# Editing a nanobody against a DUF1642 protein

The target is a DUF1642 domain-containing protein from Salicibibacter: MEIKKPVLTKEQAECLDYWGRWDRIKDEMVLQHLSKKWGSKEDKCLNDLSNKDFITAVYYGYEVEKTPEEAAKQYYDCLSNGQRFSVTKTLNILGIEVGGINKDVGE

The starting nanobody, numbered sequentially rather than by an antibody scheme: QVKLEESGGGLVQAGGSLRLSCAASGSIDNIKVMGWFRQAPGKEREFVADIFITFGSTYYADSVKGRFTIYRDNYKNTVYLQMNSLKPEDTAVYYCNASAFRGGLDYWGQGTQVTVSS

Structure prediction before any mutation:
Amino acid sequence: MEIKKPVLTKEQAECLDYWGRWDRIKDEMVLQHLSKKWGSKEDKCLNDLSNKDFITAVYYGYEVEKTPEEAAKQYYDCLSNGQRFSVTKTLNILGIEVGGINKDVGE
Amino acid sequence: QVKLEESGGGLVQAGGSLRLSCAASGSIDNIKVMGWFRQAPGKEREFVADIFITFGSTYYADSVKGRFTIYRDNYKNTVYLQMNSLKPEDTAVYYCNASAFRGGLDYWGQGTQVTVSS
Repeated sequence: MEIKKPVLTKEQAECLDYWGRWDRIKDEMVLQHLSKKWGSKEDKCLNDLSNKDFITAVYYGYEVEKTPEEAAKQYYDCLSNGQRFSVTKTLNILGIEVGGINKDVGE
Repeated sequence: QVKLEESGGGLVQAGGSLRLSCAASGSIDNIKVMGWFRQAPGKEREFVADIFITFGSTYYADSVKGRFTIYRDNYKNTVYLQMNSLKPEDTAVYYCNASAFRGGLDYWGQGTQVTVSS
């Protein structure tokens, strides 16, 4: 059975990346989370994670949320050339620039 | 920018004790972990002990457990390493280390020599 990795915000992922430098404190991180004692400006974003998601992220790993732009690029890459043209035209009409779609192509 | 100043090193006979100090100054906000590493001649730098300020937890290398104690004085932003029952194999340059959140910055002191004679 494969454990589903939680999707973290970029701020939450930065926190876990920092604390993940020390394997020896993983149990302490879980105890801190269960008590909801993340009080510093840097760490308090972790309080938004459920106990299940936090424990899973610490011991099994996590994925990091994509920005709307990254998600759009991923979708775009799966499209046909005709569909890609329609997406590019729509973004241009709206004045929205997305790298790899209608910005920085070939840069 | 954080400055770490070690003191307390010296020459001591086996079985003796020393206390190392590491005073942190400068922009010390967001320091989350402080500790000690050591490096003997011809060897790689090795972990000795640290204190995790956020959790209050302390950790030790197996070679020093029961003999060394790390503790902190919040008023002076100073971390201490009490070294008891010293052995010749504890001879090394001891370095203070501090880790700050975001920016990934680790700070190191210049080191203090500890020499344990037989």

All structures and outcomes here are computed predictions, unverified by experiment.

1. T54Y was predicted to make the binder less potent than the starting sequence, the initial working design. Thr54 in CDR2 had rested against the target's Trp19, and with tyrosine there the binder had no reliable pose. The larger ring may have been too much for that spot.

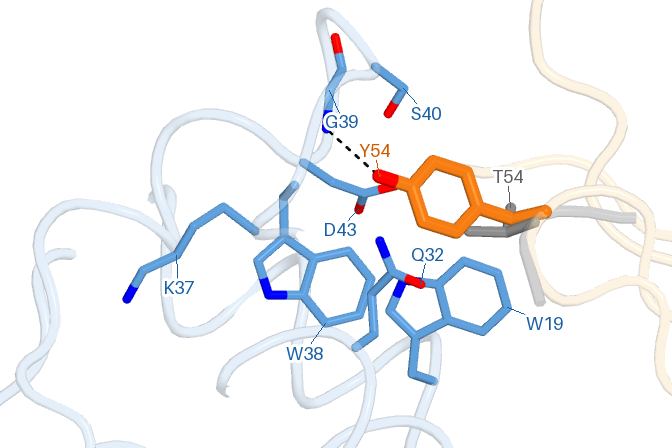
T54Y near target Trp19 and Trp38, with the old side chain gray, the new one orange and target residues blue. These views use one predicted model apiece and draw its polar contacts as dashes; the text counts only contacts that most of the models share.

2. The D50R+F52M+S99T+G104Y variant was predicted to bind less strongly. Asp50 had formed a salt bridge with target Arg24, while Phe52 had packed against target Trp19, Trp22, Arg24 and Ile25. In CDR3, Ser99 had hydrogen-bonded to the target's Tyr18 and Arg21, and Gly104 had grazed Arg21. No dependable pose emerged. Placing arginine opposite arginine was a plausible cause, but no edit was isolated.

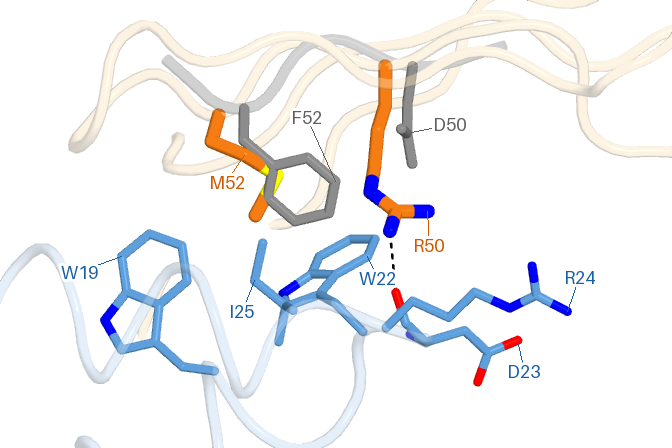
F52M and D50R beside target Trp19, Trp22, Arg24 and Ile25.

3. With A100P, binding was expected to stay about level. Ala100 had only brushed target Tyr18, and proline brushed both Tyr18 and Arg21. The binder's Ser99 lost side-chain hydrogen bonds to those residues, and its Lys32 lost a salt bridge to target Asp43, without an evident net cost. Alanine stayed.

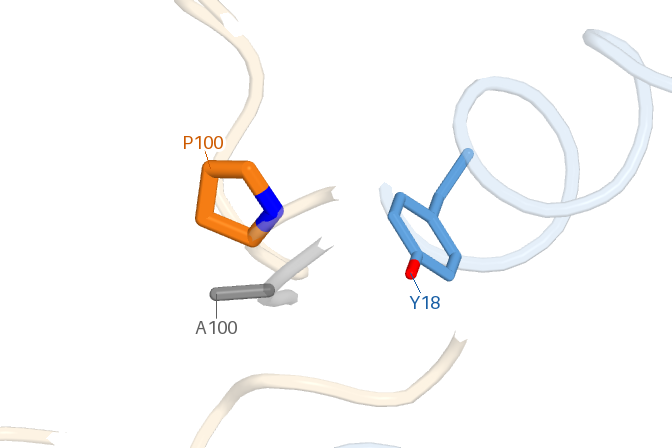
A100P next to target Tyr18.

4. The predicted verdict on F101Y was essentially unchanged binding. Phe101 in CDR3 had lain against target Cys15, Tyr18 and Glu42, whereas tyrosine kept only Glu42. The binder's Arg102 also lost its salt bridge to target Glu14. The level outcome suggested some tolerance in this region, and the edit was not kept.

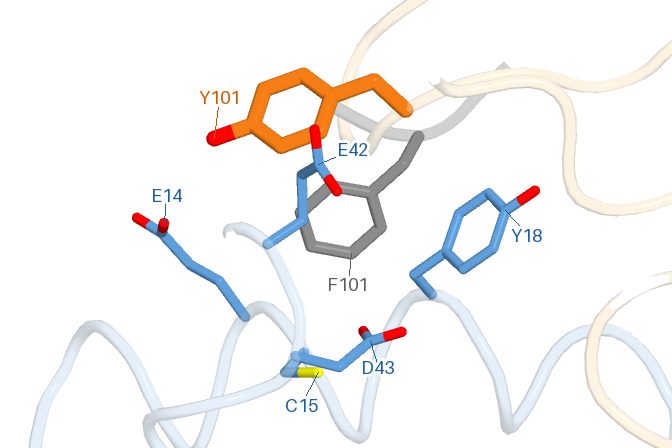
F101Y among target Glu14, Cys15, Tyr18 and Glu42.

5. Next to the working design, N30R+K32R+V33S+F52W was predicted to bind far worse. In CDR1, Asn30 had skimmed target Glu42 and Val33 had leaned on target Trp22. Lys32 had packed against the target's Tyr18 and Trp19 while reaching Ser40 with a hydrogen bond and Glu42 and Asp43 with salt bridges. These changes and a bulkier ring at position 52 left no credible pose, though the blame could not be apportioned.

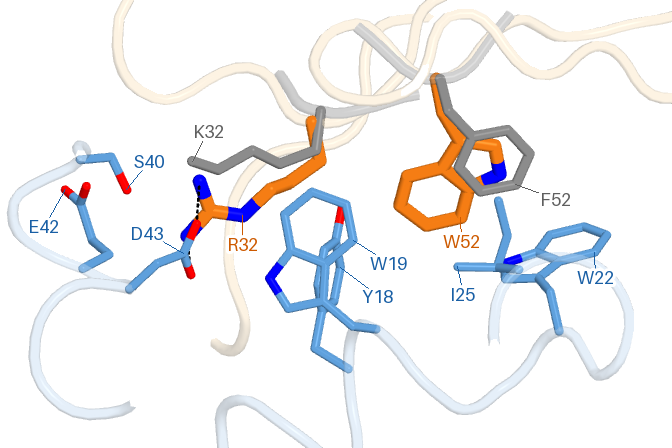
K32R and F52W with target Tyr18, Trp19, Trp22, Glu42 and Asp43.

6. With F52Q, the binder appeared in the model to bind far less tightly, and it could not be placed with confidence. Phenylalanine had sat against the target's Trp19, Trp22, Arg24 and Ile25, a largely greasy patch. Glutamine's polar amide was probably a poor substitute for a flat, nonpolar ring there.

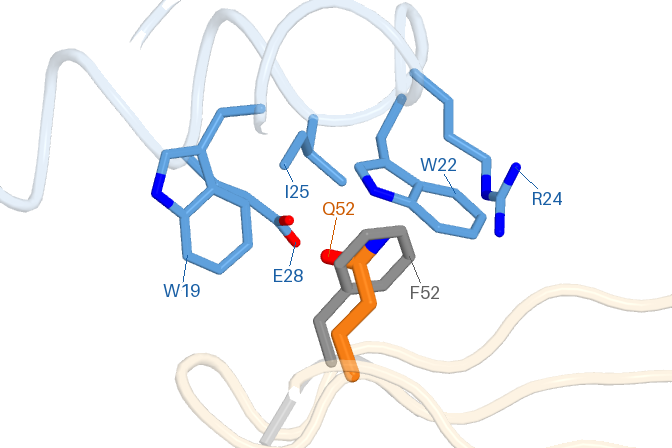
F52Q facing target Trp19, Trp22, Arg24 and Ile25.

7. I28T+S99N+A100P+R102G was predicted to make the binder more potent, and it became the working design. Asn99 retained serine's hydrogen bonds to target Tyr18 and Arg21 and its contact with Trp22, and added packing on Tyr18. Pro100 gained a backbone hydrogen bond to Tyr18. Gly102 exchanged arginine's salt bridge with target Glu14 for a backbone hydrogen bond to Arg21, while position 28 made no lasting contact either way. Elsewhere, the binder's Thr54 reached target Trp38 and its Asp106 lost a salt bridge to Arg21. CDR3 may have settled into a better shape, but A100P alone had been neutral and the other edits were not separated.

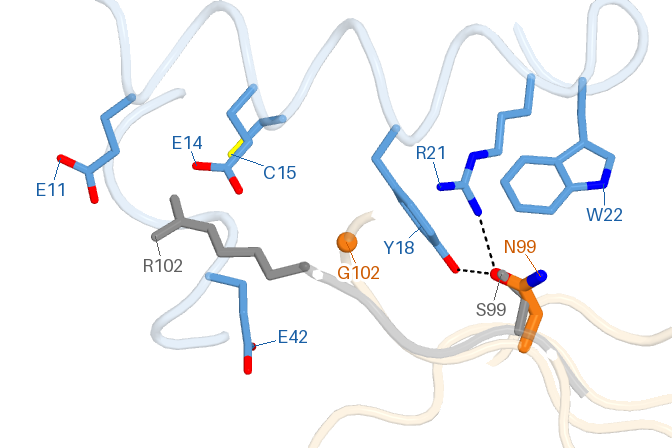
S99N and R102G near target Glu14, Tyr18, Arg21 and Trp22.

8. The D106S variant was computed to bind more strongly, and it was carried forward. Asp106 in CDR3 no longer had a steady partner, and serine only grazed target Arg21. The binder's framework residue Phe47 regained contact with target Arg24, while Asn99 and Pro100 lost some interactions with target Tyr18. Shedding an unpaired charge might have helped, but the contacts offered no clear explanation.

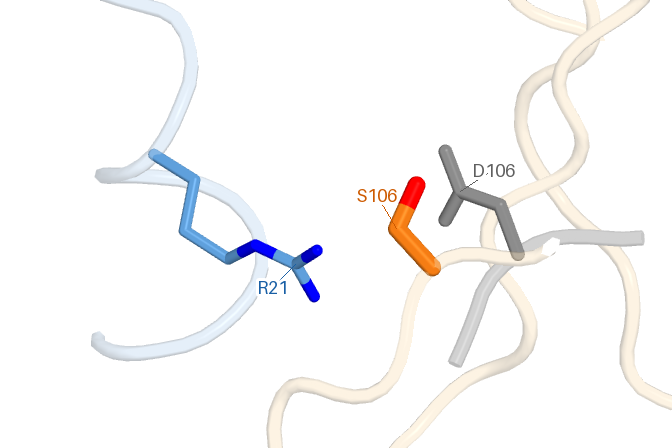
D106S beside target Arg21.

9. Once V33F was introduced, binding was expected to fall sharply. Val33 had nestled against the target's Trp19 and Trp22, and the variant had no trustworthy pose. Tryptophans often welcome an aromatic neighbor, but this space probably fitted a compact side chain and could not take a ring.

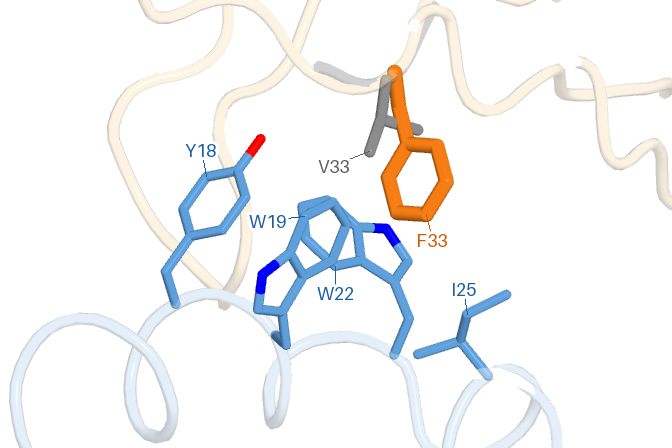
V33F laid onto the earlier design's pose, near target Trp19 and Trp22.

10. The predicted verdict on K32Y was greatly reduced binding, with no convincing pose. Lysine suited this site in two ways: its hydrocarbon stem could lie along target Tyr18 and Trp19, and its charged tip could meet Ser40, Glu42 and Asp43. Tyrosine offered neither the flexibility nor the charge, which likely explained the loss.

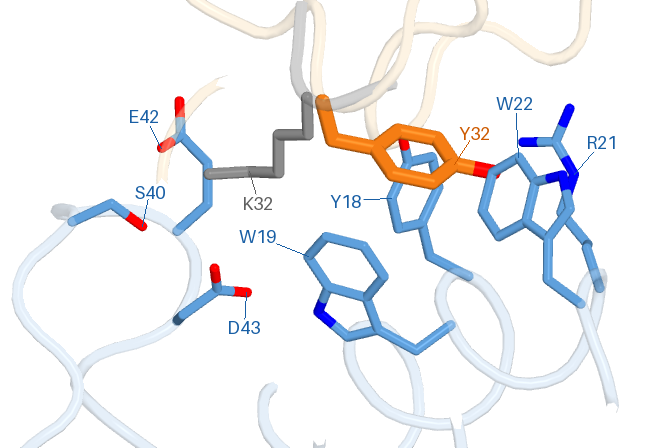
K32Y laid onto the earlier design's pose, among target Tyr18, Trp19, Ser40, Glu42 and Asp43.

11. Compared with the working design, F52R+F101N+G102S+S106T was computed to bind much worse. Phe52 had covered target Trp19, Trp22 and Ile25, and Phe101 had covered target Glu14, Cys15, Tyr18 and Glu42. Gly102 and Ser106 had made only glancing contacts. With both rings replaced by polar groups, no reliable pose remained. Given F52Q, losing Phe52 might have been enough, though the other edits could have contributed.

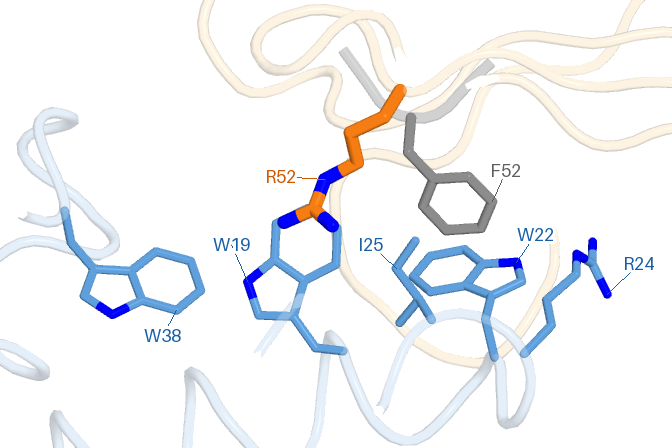
F52R laid onto the earlier design's pose, facing target Trp19, Trp22, Arg24 and Ile25.

12. With N30S, the binder appeared to hold the target about as tightly in the prediction. Asparagine and serine both just brushed target Glu42, so this CDR1 position seemed peripheral enough to accept either small polar residue. Asn30 stayed.

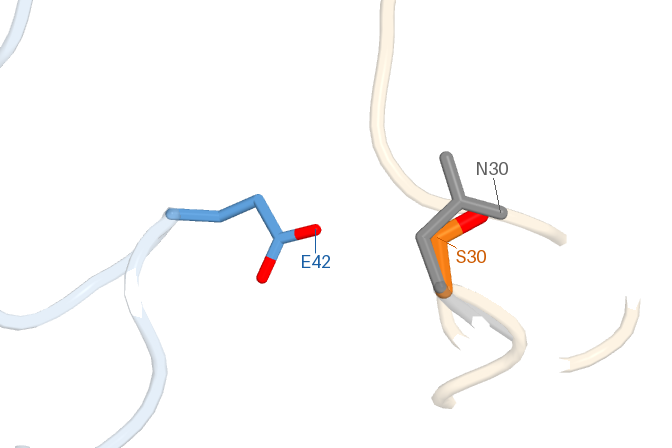
N30S next to target Glu42.

13. F101M was predicted to leave the binder about equally potent. Methionine kept contact with target Tyr18 and Glu42, gave up Glu14 and Cys15, and reached Trp19. The binder's Asn30 and Asn99 gained packing on Glu42 and Tyr18, respectively, while its Lys32 lost the Asp43 salt bridge and its Phe47 left target Arg24. Gains and losses perhaps balanced, and phenylalanine was retained.

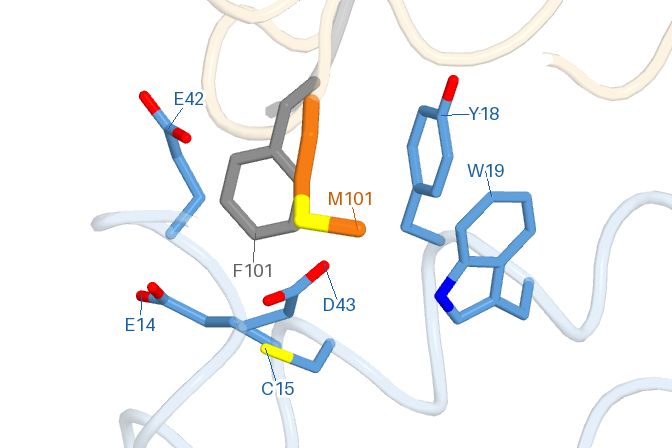
F101M among target Glu14, Cys15, Tyr18, Trp19 and Glu42.

14. The G103P variant was predicted to bind more strongly, and it became the working design. Neither glycine nor proline touched the target consistently, but the binder's nearby Leu105 gained a backbone hydrogen bond to target Arg21. Proline restricts backbone motion, so it may have held CDR3 in a shape suited to that bond.

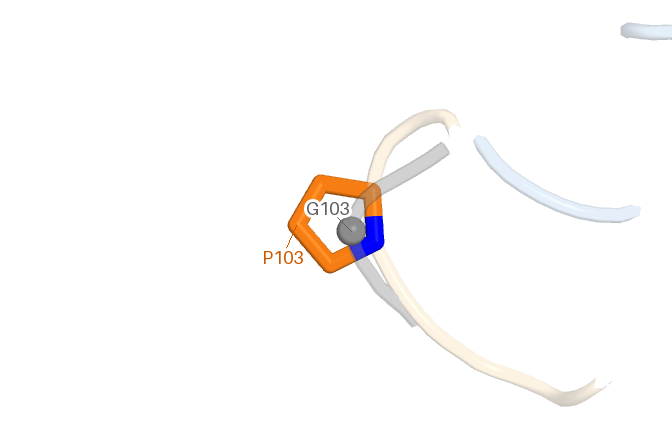
G103P, with no target residue close enough to be drawn.

15. Once F101M was made again, now alongside Pro103, binding was expected to decrease. Methionine lost target Glu14 and added Trp19, keeping Cys15, Tyr18 and Glu42. The binder's Asn30 gained packing on Glu42, but its Lys32 lost both that packing and the Asp43 salt bridge. That bridge had also vanished in design 13, so it could not explain the difference alone. A stiffer loop may have been less able to accommodate methionine.

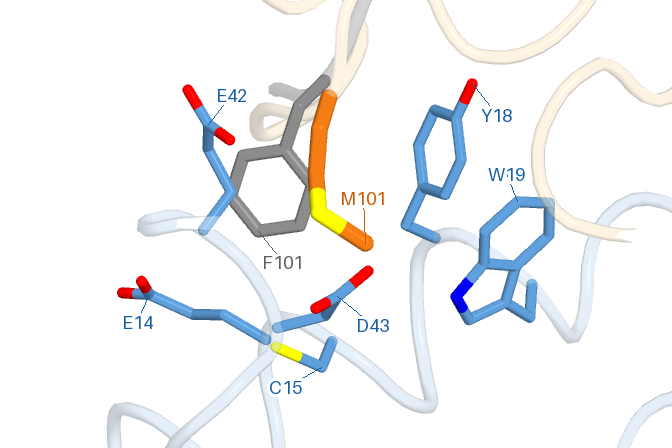
F101M in the Pro103 background, near target Glu14, Cys15, Tyr18, Trp19 and Glu42.

16. The predicted verdict on K32R+D50L+Y59N+L105I was severely reduced binding, without a dependable pose. Leucine could not reproduce Asp50's salt bridge to target Arg24. Asparagine removed the Tyr59 ring, which had packed against target Arg24 and Ile25 and hydrogen-bonded to the Arg24 backbone. Leu105 had bonded to target Arg21 through its backbone, and Lys32 had engaged target Glu42 and Asp43. Arginine preserved that charge with a bulkier tip, but its effect was never isolated.

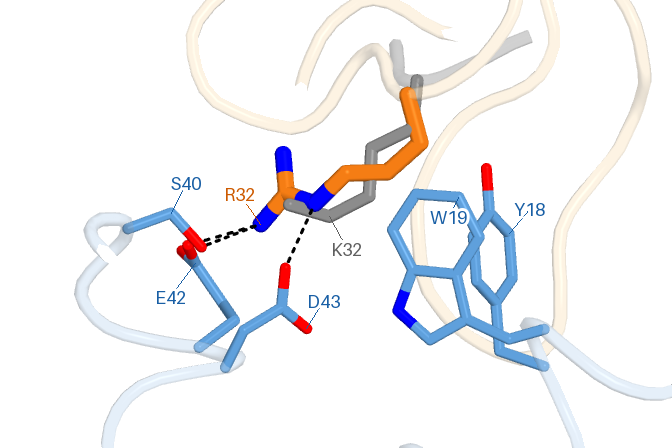
K32R with target Tyr18, Trp19, Ser40, Glu42 and Asp43.

The best overall was design 14, carrying I28T+S99N+A100P+R102G+G103P+D106S. It was predicted to bind far better than the start, with moderate confidence in the modelled interface.

Its sequence: QVKLEESGGGLVQAGGSLRLSCAASGSTDNIKVMGWFRQAPGKEREFVADIFITFGSTYYADSVKGRFTIYRDNYKNTVYLQMNSLKPEDTAVYYCNANPFGPGLSYWGQGTQVTVSS

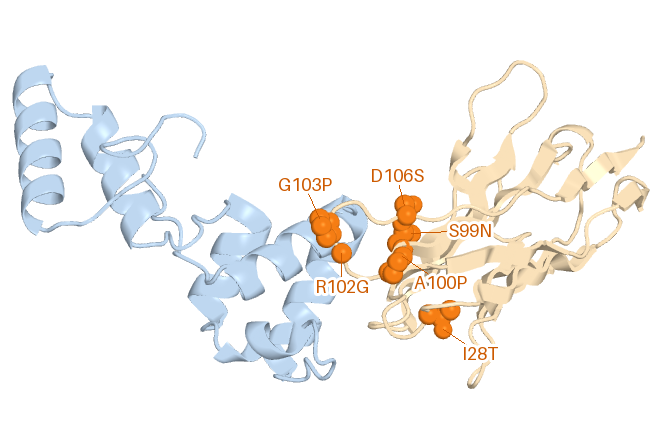
The final complex, with the target pale blue, the binder pale orange and the side chains changed from the start as orange spheres.

For this target, the predictions favor nonpolar cover over Trp19, Trp22 and Ile25, supplied by the binder's Phe52 and a compact Val33, with a small Thr54 alongside. The binder's Phe55, never edited, extended that cover to target Met29, Gln32 and Trp38, while its Ser57 hydrogen-bonded to target Glu28.

Around this patch, the predictions favor keeping the binder's Lys32 against target Glu42 and Asp43. They also favor keeping its Asp50, Tyr59 and Phe47 around target Arg24, though none of these was changed alone. In CDR3, the preferred arrangement had Asn99 hydrogen-bonding to target Tyr18 and Arg21, Phe101 against Tyr18, a proline at 103 and a neutral serine at 106.

The changes to avoid are polar replacements for the binder's Phe52, aromatic bulk at its positions 33 and 54, and tyrosine in place of Lys32. The predicted gains all involved CDR3, where loop shape seemed to matter more than keeping its original salt bridges.